Mutating a minibinder against a DUF982 domain-containing protein

The target is a DUF982 domain-containing protein from Phyllobacterium.

Target sequence: MQQRLLFQSVTITIDASGTTKNVDSVGEAALWLFEQSAVLDGEKFKLAKQACLDALDGKNTCTECRDAFIEAVKGAHVYVDERRL

Starting binder: SEEEELALKALKALLKFLREYVEEQKKNPSSNDKKDLPVIQEFLERIQKILGELAKKTTDEELKKFIKEVEKLLAEAEKEVKEFEKKIKKRN

The two are predicted to dock like this:
């Protein structure tokens, strides 16, 4: 039983000043992704949102959601950081 | 749009998960209840905010209907979480 769909924490950098956020659940990942929809998009971002939905529906594991989230954040994060610098 | 529909589906699934979790914890209290309550309350507040933004942007009548459906689920979850909070406070 996965009470909160917890996964191993992922630390992301959320702005140019180096502010970080720890993401350790499917719920947190989903909410953060949807909160970023005005500024971040793309195929990996869409796939991460879908992976979160699938994990909440019991169709995927929380680990699969975590992996998709990492791929999306790495792509968007790297691009945004290069522009900010 | 497809992206708005995906968001609504995910928020609905998250609300279903949170409601089931809270109902289970009312029946079978655990030591995690006090630490989980503020996390759940924060999640509900963030869901409300996302729904509010979607409601402002959409003109699609089917999406408006879906938003109203999810808002109803959110209201039910908020009521259930308030009951959960009361039970936790009575333990202290």
């Amino acid at each position: 039983m996965q009470q909160r769909l917890l996964f191993q924490s992922v630390t992301i950098t959320i702005d140019a000043s180096g502010t970080t956020k720890n993401v350790d659940s499917v719920g947190e990942a989903a909410l953060w992704l949807f909160e970023q929809s005005a500024v971040l998009d793309g195929e990996k971002f869409k796939l991460a949102k879908q992976a979160c939905l699938d994990a909440l529906d019991g169709k995927n594991t929380c680990t699969e959601c975590r992996d998709a989230f990492i791929e999306a954040v790495k792509g968007a994060h790297v691009y945004v950081d290069e522009r900010r610098l | 749009s497809e992206e708005e529909e995906l968001a609504l589906k995910a928020l609905k699934a998250l609300l279903k998960f949170l409601r089931e979790y809270v109902e289970e914890q009312k029946k079978n209290p655990s030591s995690n209840d006090k630490k989980d309550l503020p996390v759940i309350q924060e999640f509900l507040e963030r869901i409300q905010k996302i729904l509010g933004e979607l409601a402002k942007k959409t003109t699609d009548e089917e999406l408006k209907k879906f938003i109203k459906e999810v808002e109803k689920l959110l209201a039910e979850a908020e009521k259930e979480v308030k009951e959960f909070e009361k039970k936790i406070k009575k333990r202290n």

All structures and outcomes here come from computer models, and none has been checked by experiment.

Problem: What does I47→N do in the binder's second helix?

Solution: The mutant is predicted to bind much more weakly than the starting design. I47 only grazes target L31, yet with asparagine the model cannot place the binder reliably. So slight a contact hardly explains this, and the isoleucine may instead support the binder's own hydrophobic core. The starting design stays.

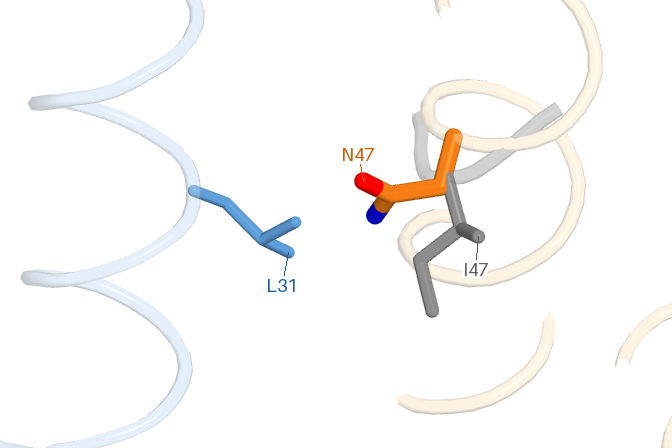
I47→N laid onto the earlier design's pose near target L31, with the old side chain gray, the new one orange and target residues blue. Throughout, dashed lines are the polar contacts of just the one model drawn; the discussion ignores those that don't recur across predictions.

Problem: How does R46→S + L73→D, in the second and third helices, compare?

Solution: It is far inferior by the score, with no dependable bound position, and is dropped. Binder R46 forms salt bridges with target E28 and E35 and lies against L31, and serine has neither its charge nor its reach. L73 has no lasting target contact, but aspartate there could disturb the fold. Either mutation could be responsible.

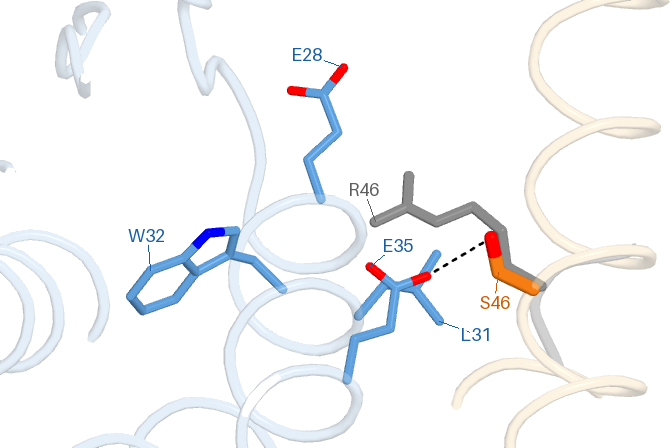
R46→S beside target E28, L31, W32 and E35.

Problem: What happens with A10→T in the first helix?

Solution: This mutant is predicted to bind more tightly and becomes the best design so far. The alanine touches target F34 and L53, while threonine touches only F34. Its slightly larger, branched side chain may fit the aromatic ring more snugly, though the contacts alone do not account for the gain.

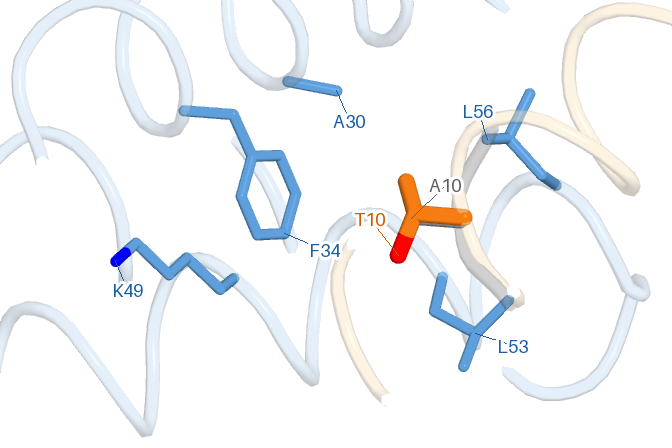
A10→T among target A30, F34, K49, L53 and L56.

Problem: What about T10→I + L14→M, a turn apart on that helix?

Solution: Predicted binding is weaker, so T10 and L14 stay. Isoleucine reaches target K49 and L53 as well as F34, and methionine adds G27 to leucine's contacts with L31 and L56. Elsewhere, binder L11 and I50 gain contact with F34, but E3, L6 and I50 lose contact with target S37, K49 and E35, respectively. The pair may shift the helices, and touching more of the target need not mean fitting it better.

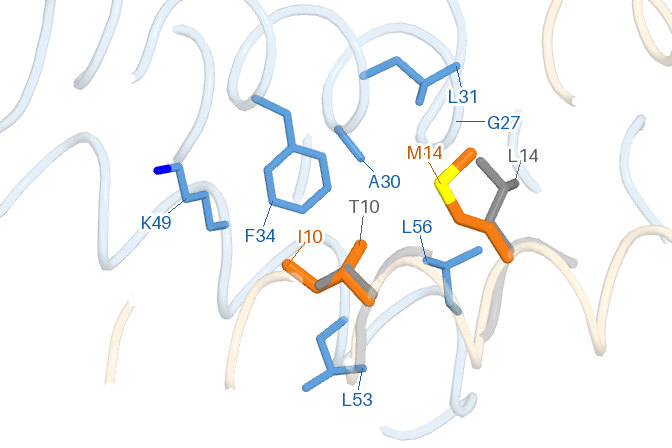
T10→I + L14→M with target G27, A30, L31, F34, K49, L53 and L56.

Problem: How does D36→S + F43→Y fare in the second helix?

Solution: It scores about level with the best design so far and is not kept. Binder position 36 makes no stable contact either way. Tyrosine retains phenylalanine's contacts with target G27, E28 and L31 and adds hydrogen bonds to S25 and E28, including E28's backbone. These may merely replace bonds to water.

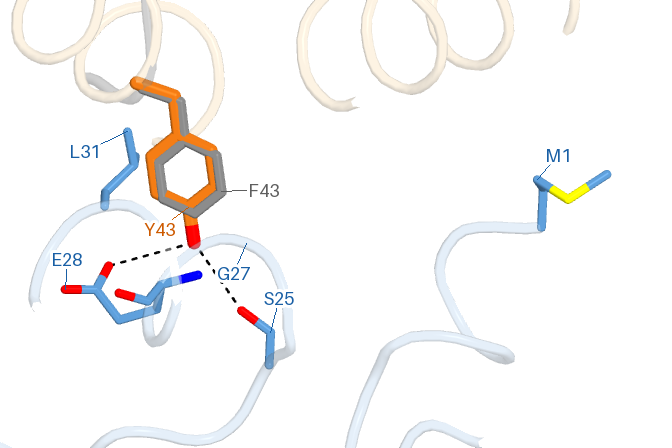
F43→Y near target M1, S25, G27, E28 and L31.

Problem: What is the effect of I40→V, also in the second helix?

Solution: Predicted binding is essentially unchanged, and I40 stays. Isoleucine has no persistent target contact and the shorter valine just brushes target M1, so this position appears to add little to the interface.

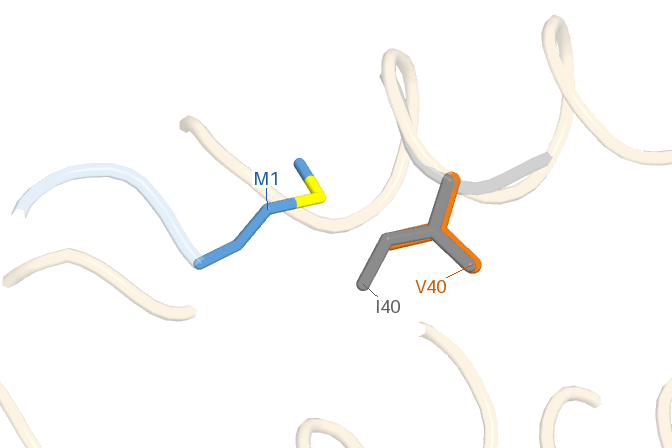
I40→V next to target M1.

Problem: What comes of L14→K + R46→N, in the first and second helices?

Solution: The mutant is expected to bind far more weakly and is discarded. The model finds no convincing way to seat it. Lysine puts a charge where leucine meets the hydrophobic target residues L31 and L56, while asparagine cannot form arginine's salt bridges to E28 and E35. Both are plausible causes, and this mutant cannot separate them.

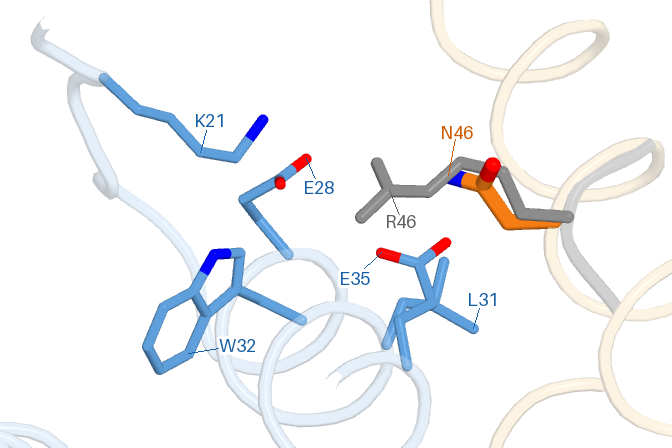
R46→N laid onto the earlier design's pose, with target K21, E28, L31, W32 and E35.

Problem: What does F17→Q + F43→T do, with a mutation in each of those helices?

Solution: By the score it is superior, and it becomes the best design so far, carrying T10 along. F17 lies against target M1, Q2, L5 and L56, whereas glutamine hydrogen-bonds to R4 and the backbone of L56. Threonine gives up F43's contacts with target G27, E28 and L31 for a hydrogen bond to Q2.

Binder L6, Y21 and V39 also gain contact with target F34, R4 and Q2, respectively, while binder E3 loses its bond to target S37. The target's largely polar N-terminal loop may settle better against smaller, polar side chains than against two rings, although the credit belongs to the pair.

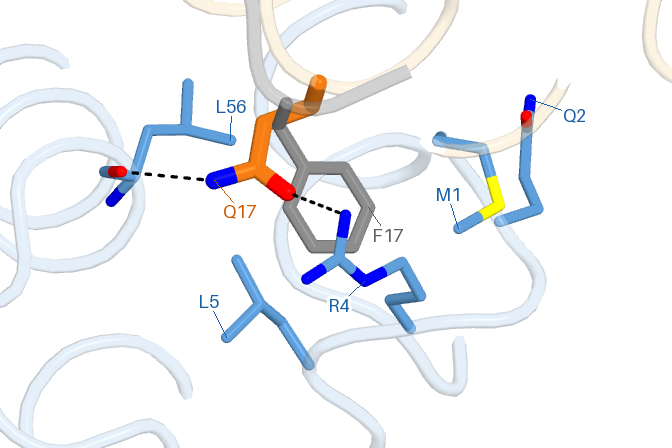
F17→Q with target M1, Q2, R4, L5 and L56.

Problem: How does K35→E + R46→S compare, both in the second helix?

Solution: It is inferior by the score and is set aside. Binder position 35 stays clear of the target. Serine still touches target L31 and hydrogen-bonds to target E35, but the salt bridges to E28 and E35 disappear, as does binder Y21's contact with target R4. Losing the bridges probably outweighs any relief from moving a positive charge away from target K21. This mutant keeps a bound position, hinting that L73→D contributed to the earlier failure, though the surrounding design has changed too.

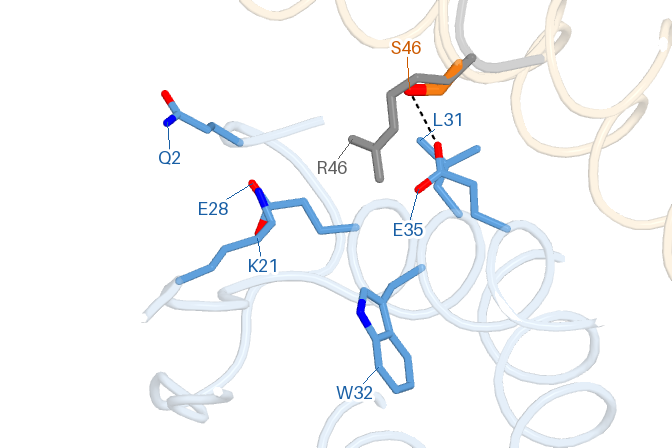
R46→S among target Q2, K21, E28, L31, W32 and E35.

Problem: What happens with E3→D + D60→S, in the first helix and a loop?

Solution: The prediction hardly moves, and neither mutation is adopted. Aspartate preserves glutamate's salt bridge to target K49, suggesting that the flexible lysine can meet either acid. Binder position 60 makes no regular target contact before or after.

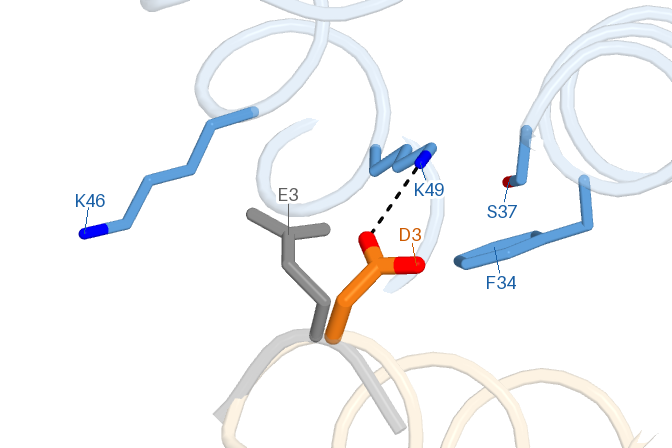
E3→D near target F34, S37, K46 and K49.

Problem: What about K86→A in the third helix?

Solution: Mutant and best design so far score about the same, so K86 remains. Neither side chain engages the target. Target M1 trades contact with binder Y21 for L14, which may simply reflect a mobile chain end.

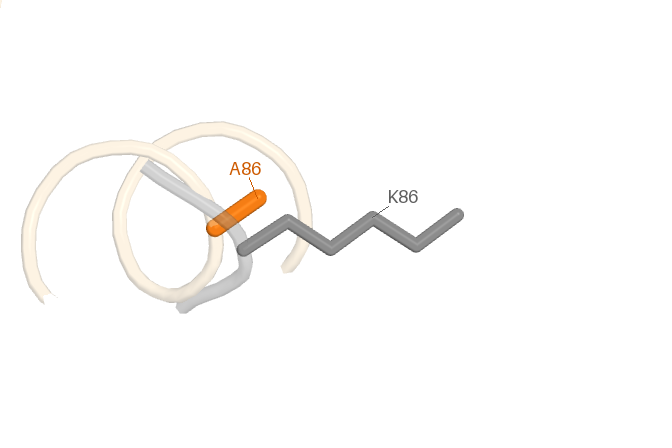
K86→A, with no target residue close enough to draw.

Problem: How does the first helix respond to L14→Y?

Solution: The mutant is predicted to bind about as tightly, and L14 is retained. Tyrosine covers the same target residues, G27, L31 and L56. Binder T43 gains contact with L31, while E2 loses its salt bridge to target K46 and Q17 its bond to the L56 backbone, among other shifts. Since a ring is tolerated here, bulk at position 14 alone is an unlikely explanation for the result of T10→I + L14→M.

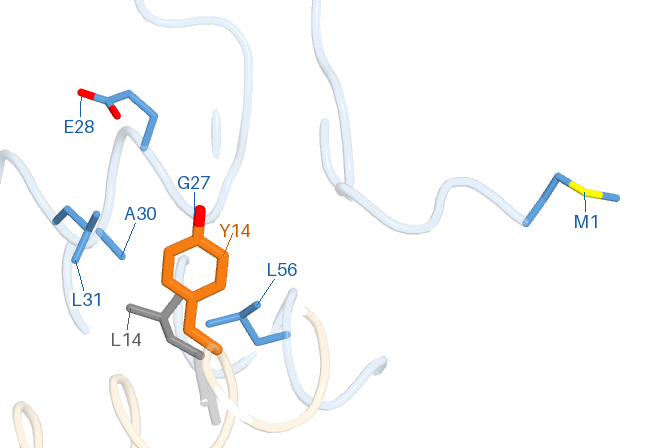
L14→Y with target M1, G27, E28, A30, L31 and L56.

Problem: What does K9→L + D36→E do, in the first and second helices?

Solution: There is no clear change by the score, and the pair is not carried forward. Leucine rests against target L53, as lysine does, presumably through its hydrocarbon stem. D36 now touches target Q3, and the longer glutamate adds a hydrogen bond to it, perhaps worth little on so flexible a loop.

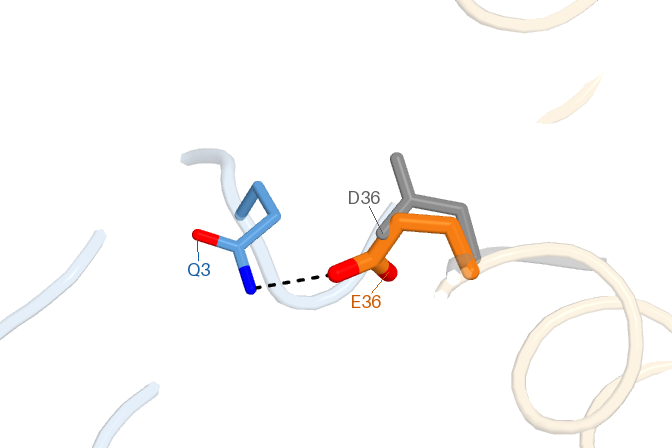
D36→E beside target Q3.

Problem: What is the result of Y21→F + R46→M, again across those helices?

Solution: The model predicts weaker binding, so Y21 and R46 stay. Phenylalanine keeps tyrosine's contacts with target M1 and Q3 but loses R4. Methionine keeps arginine's contact with target L31 but cannot form salt bridges with E28 and E35. Binder K49 pairs with target E35 instead, while binder I50 loses touch with it. The missing charge at 46 is the likelier cause, though it is not tested alone.

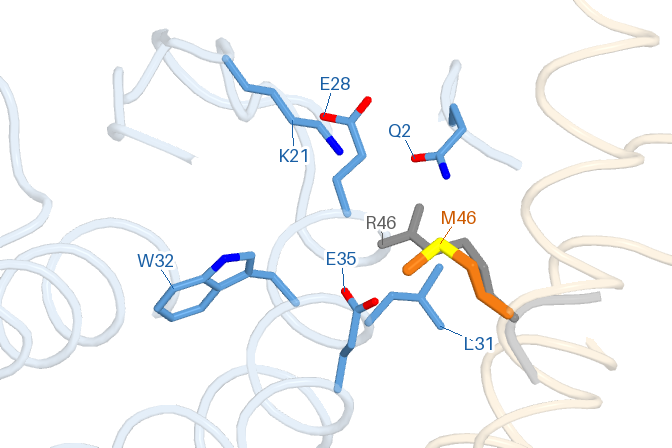
R46→M among target Q2, K21, E28, L31, W32 and E35.

Problem: How does K9→R fare in the first helix?

Solution: It is comparable by the score, and K9 stays. Arginine leans on target L53 just as lysine does, consistent with a contact made by the stem rather than the charged tip.

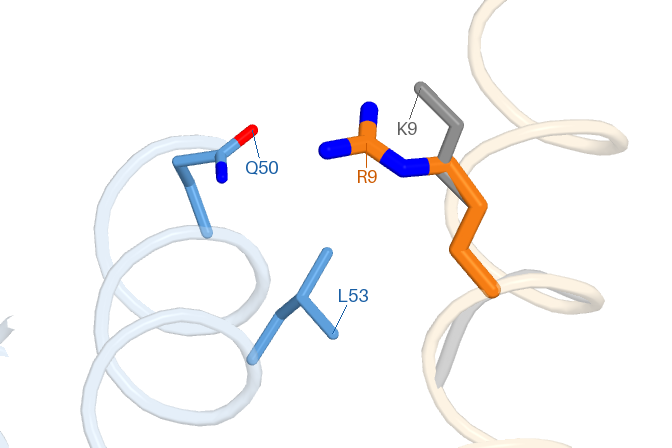
K9→R near target Q50 and L53.

Problem: What does Y21→I do farther along that helix?

Solution: Expected binding stays much the same, and the tyrosine is kept. Isoleucine touches target M1 and R4 but not Q3, so a ring appears optional. Binder Q17 gains close contact with R4 and loses its bond to the L56 backbone, and T43 loses its bond to target Q2. Neither hydrogen bond seems indispensable.

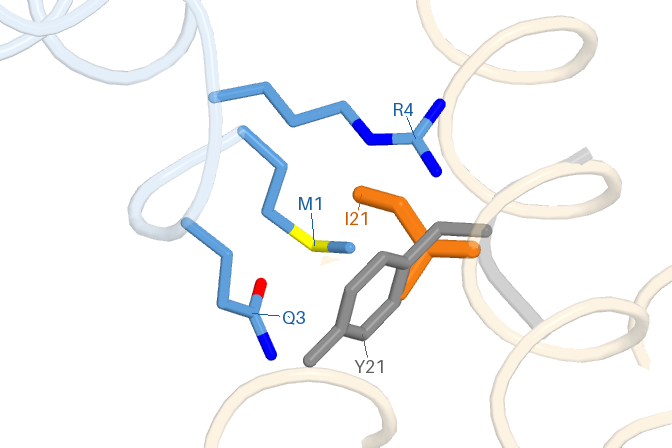
Y21→I with target M1, Q3 and R4.

Problem: What about K9→F + I50→M, in the first and second helices?

Solution: The score shows no real difference, so the best design so far stands. Phenylalanine takes over lysine's contact with target L53, and methionine meets target F34 and E35 as isoleucine does. Both sites seem to accept more than one shape of nonpolar surface.

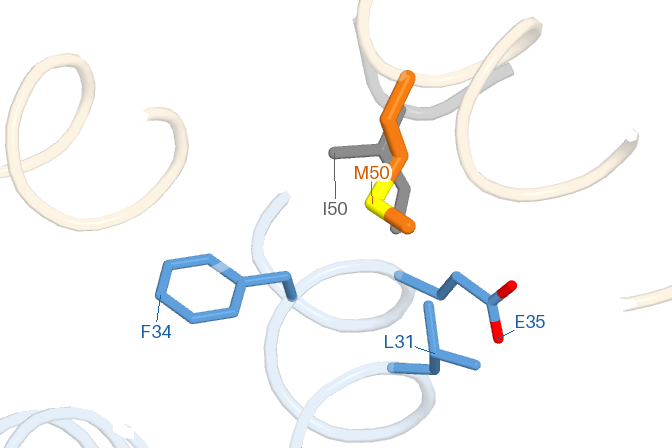
I50→M beside target L31, F34 and E35.

Problem: How does D36→N + T43→Q compare, both in the second helix?

Solution: Predicted binding is about equal, and neither mutation is kept. Asparagine loses aspartate's contact with target Q3. Glutamine exchanges threonine's hydrogen bond to target Q2 for one to E28 and also touches L31. Binder E2, Y21 and V39 lose contact with target K46, M1 and Q2, respectively, while E3 gains a bond to target S37. Position 43 apparently has a choice of polar partners.

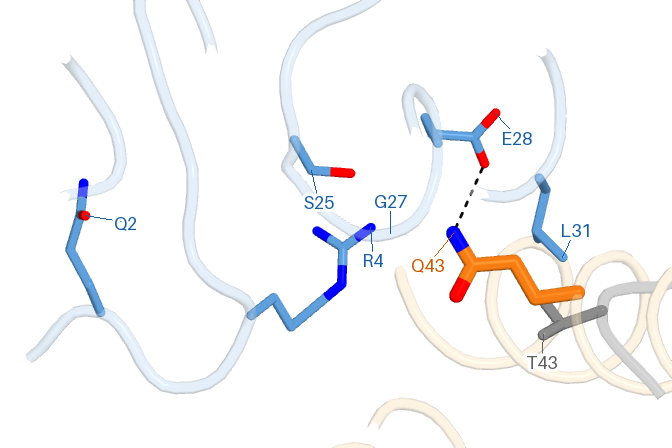
T43→Q among target Q2, R4, S25, G27, E28 and L31.

The best design overall carries A10→T + F17→Q + F43→T. It is far superior to the starting design by the score, and its interface is modelled with confidence.

Final binder: SEEEELALKTLKALLKQLREYVEEQKKNPSSNDKKDLPVIQETLERIQKILGELAKKTTDEELKKFIKEVEKLLAEAEKEVKEFEKKIKKRN

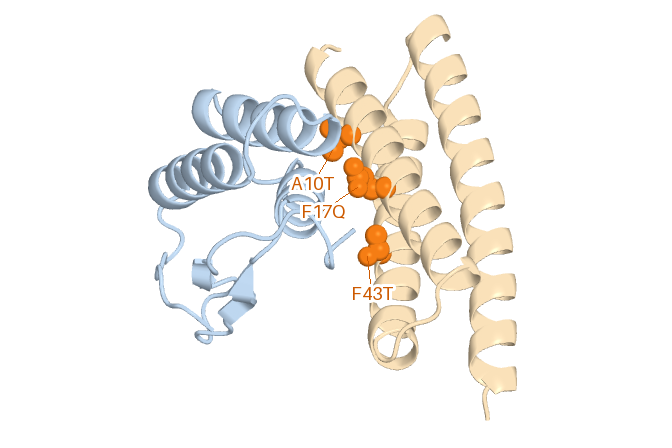
The final complex, with the target pale blue, the binder pale orange and the side chains that differ from the start as orange spheres.

The predictions favor a binder that covers the target's hydrophobic patch of L31, F34, L53 and L56, here with binder L6, A7, T10, A13, L14 and I50. Threonine is preferred to alanine at 10. Position 14 accepts leucine or tyrosine, and 50 isoleucine or methionine. Beside the patch, the predictions favor arginine at 46, facing target E28 and E35, since every mutant that replaces it does worse, though always alongside another mutation.

Toward the target's N-terminal loop, the models prefer glutamine at 17 with threonine or glutamine at 43 over a pair of phenylalanines. Binder E2 and E3 meet target K46 and K49, although aspartate serves at 3 and the E2 bridge can lapse without clear cost. Positions 9, 21, 36 and 40 tolerate the alternatives tried, and extra hydrogen bonds at the edges bring no clear predicted gain.

The predictions argue against asparagine at 47 and against isoleucine at 10 combined with methionine at 14. Less directly, they warn against removing the positive charge at 46, or putting a charge at 14 or 73, where it would probably be buried.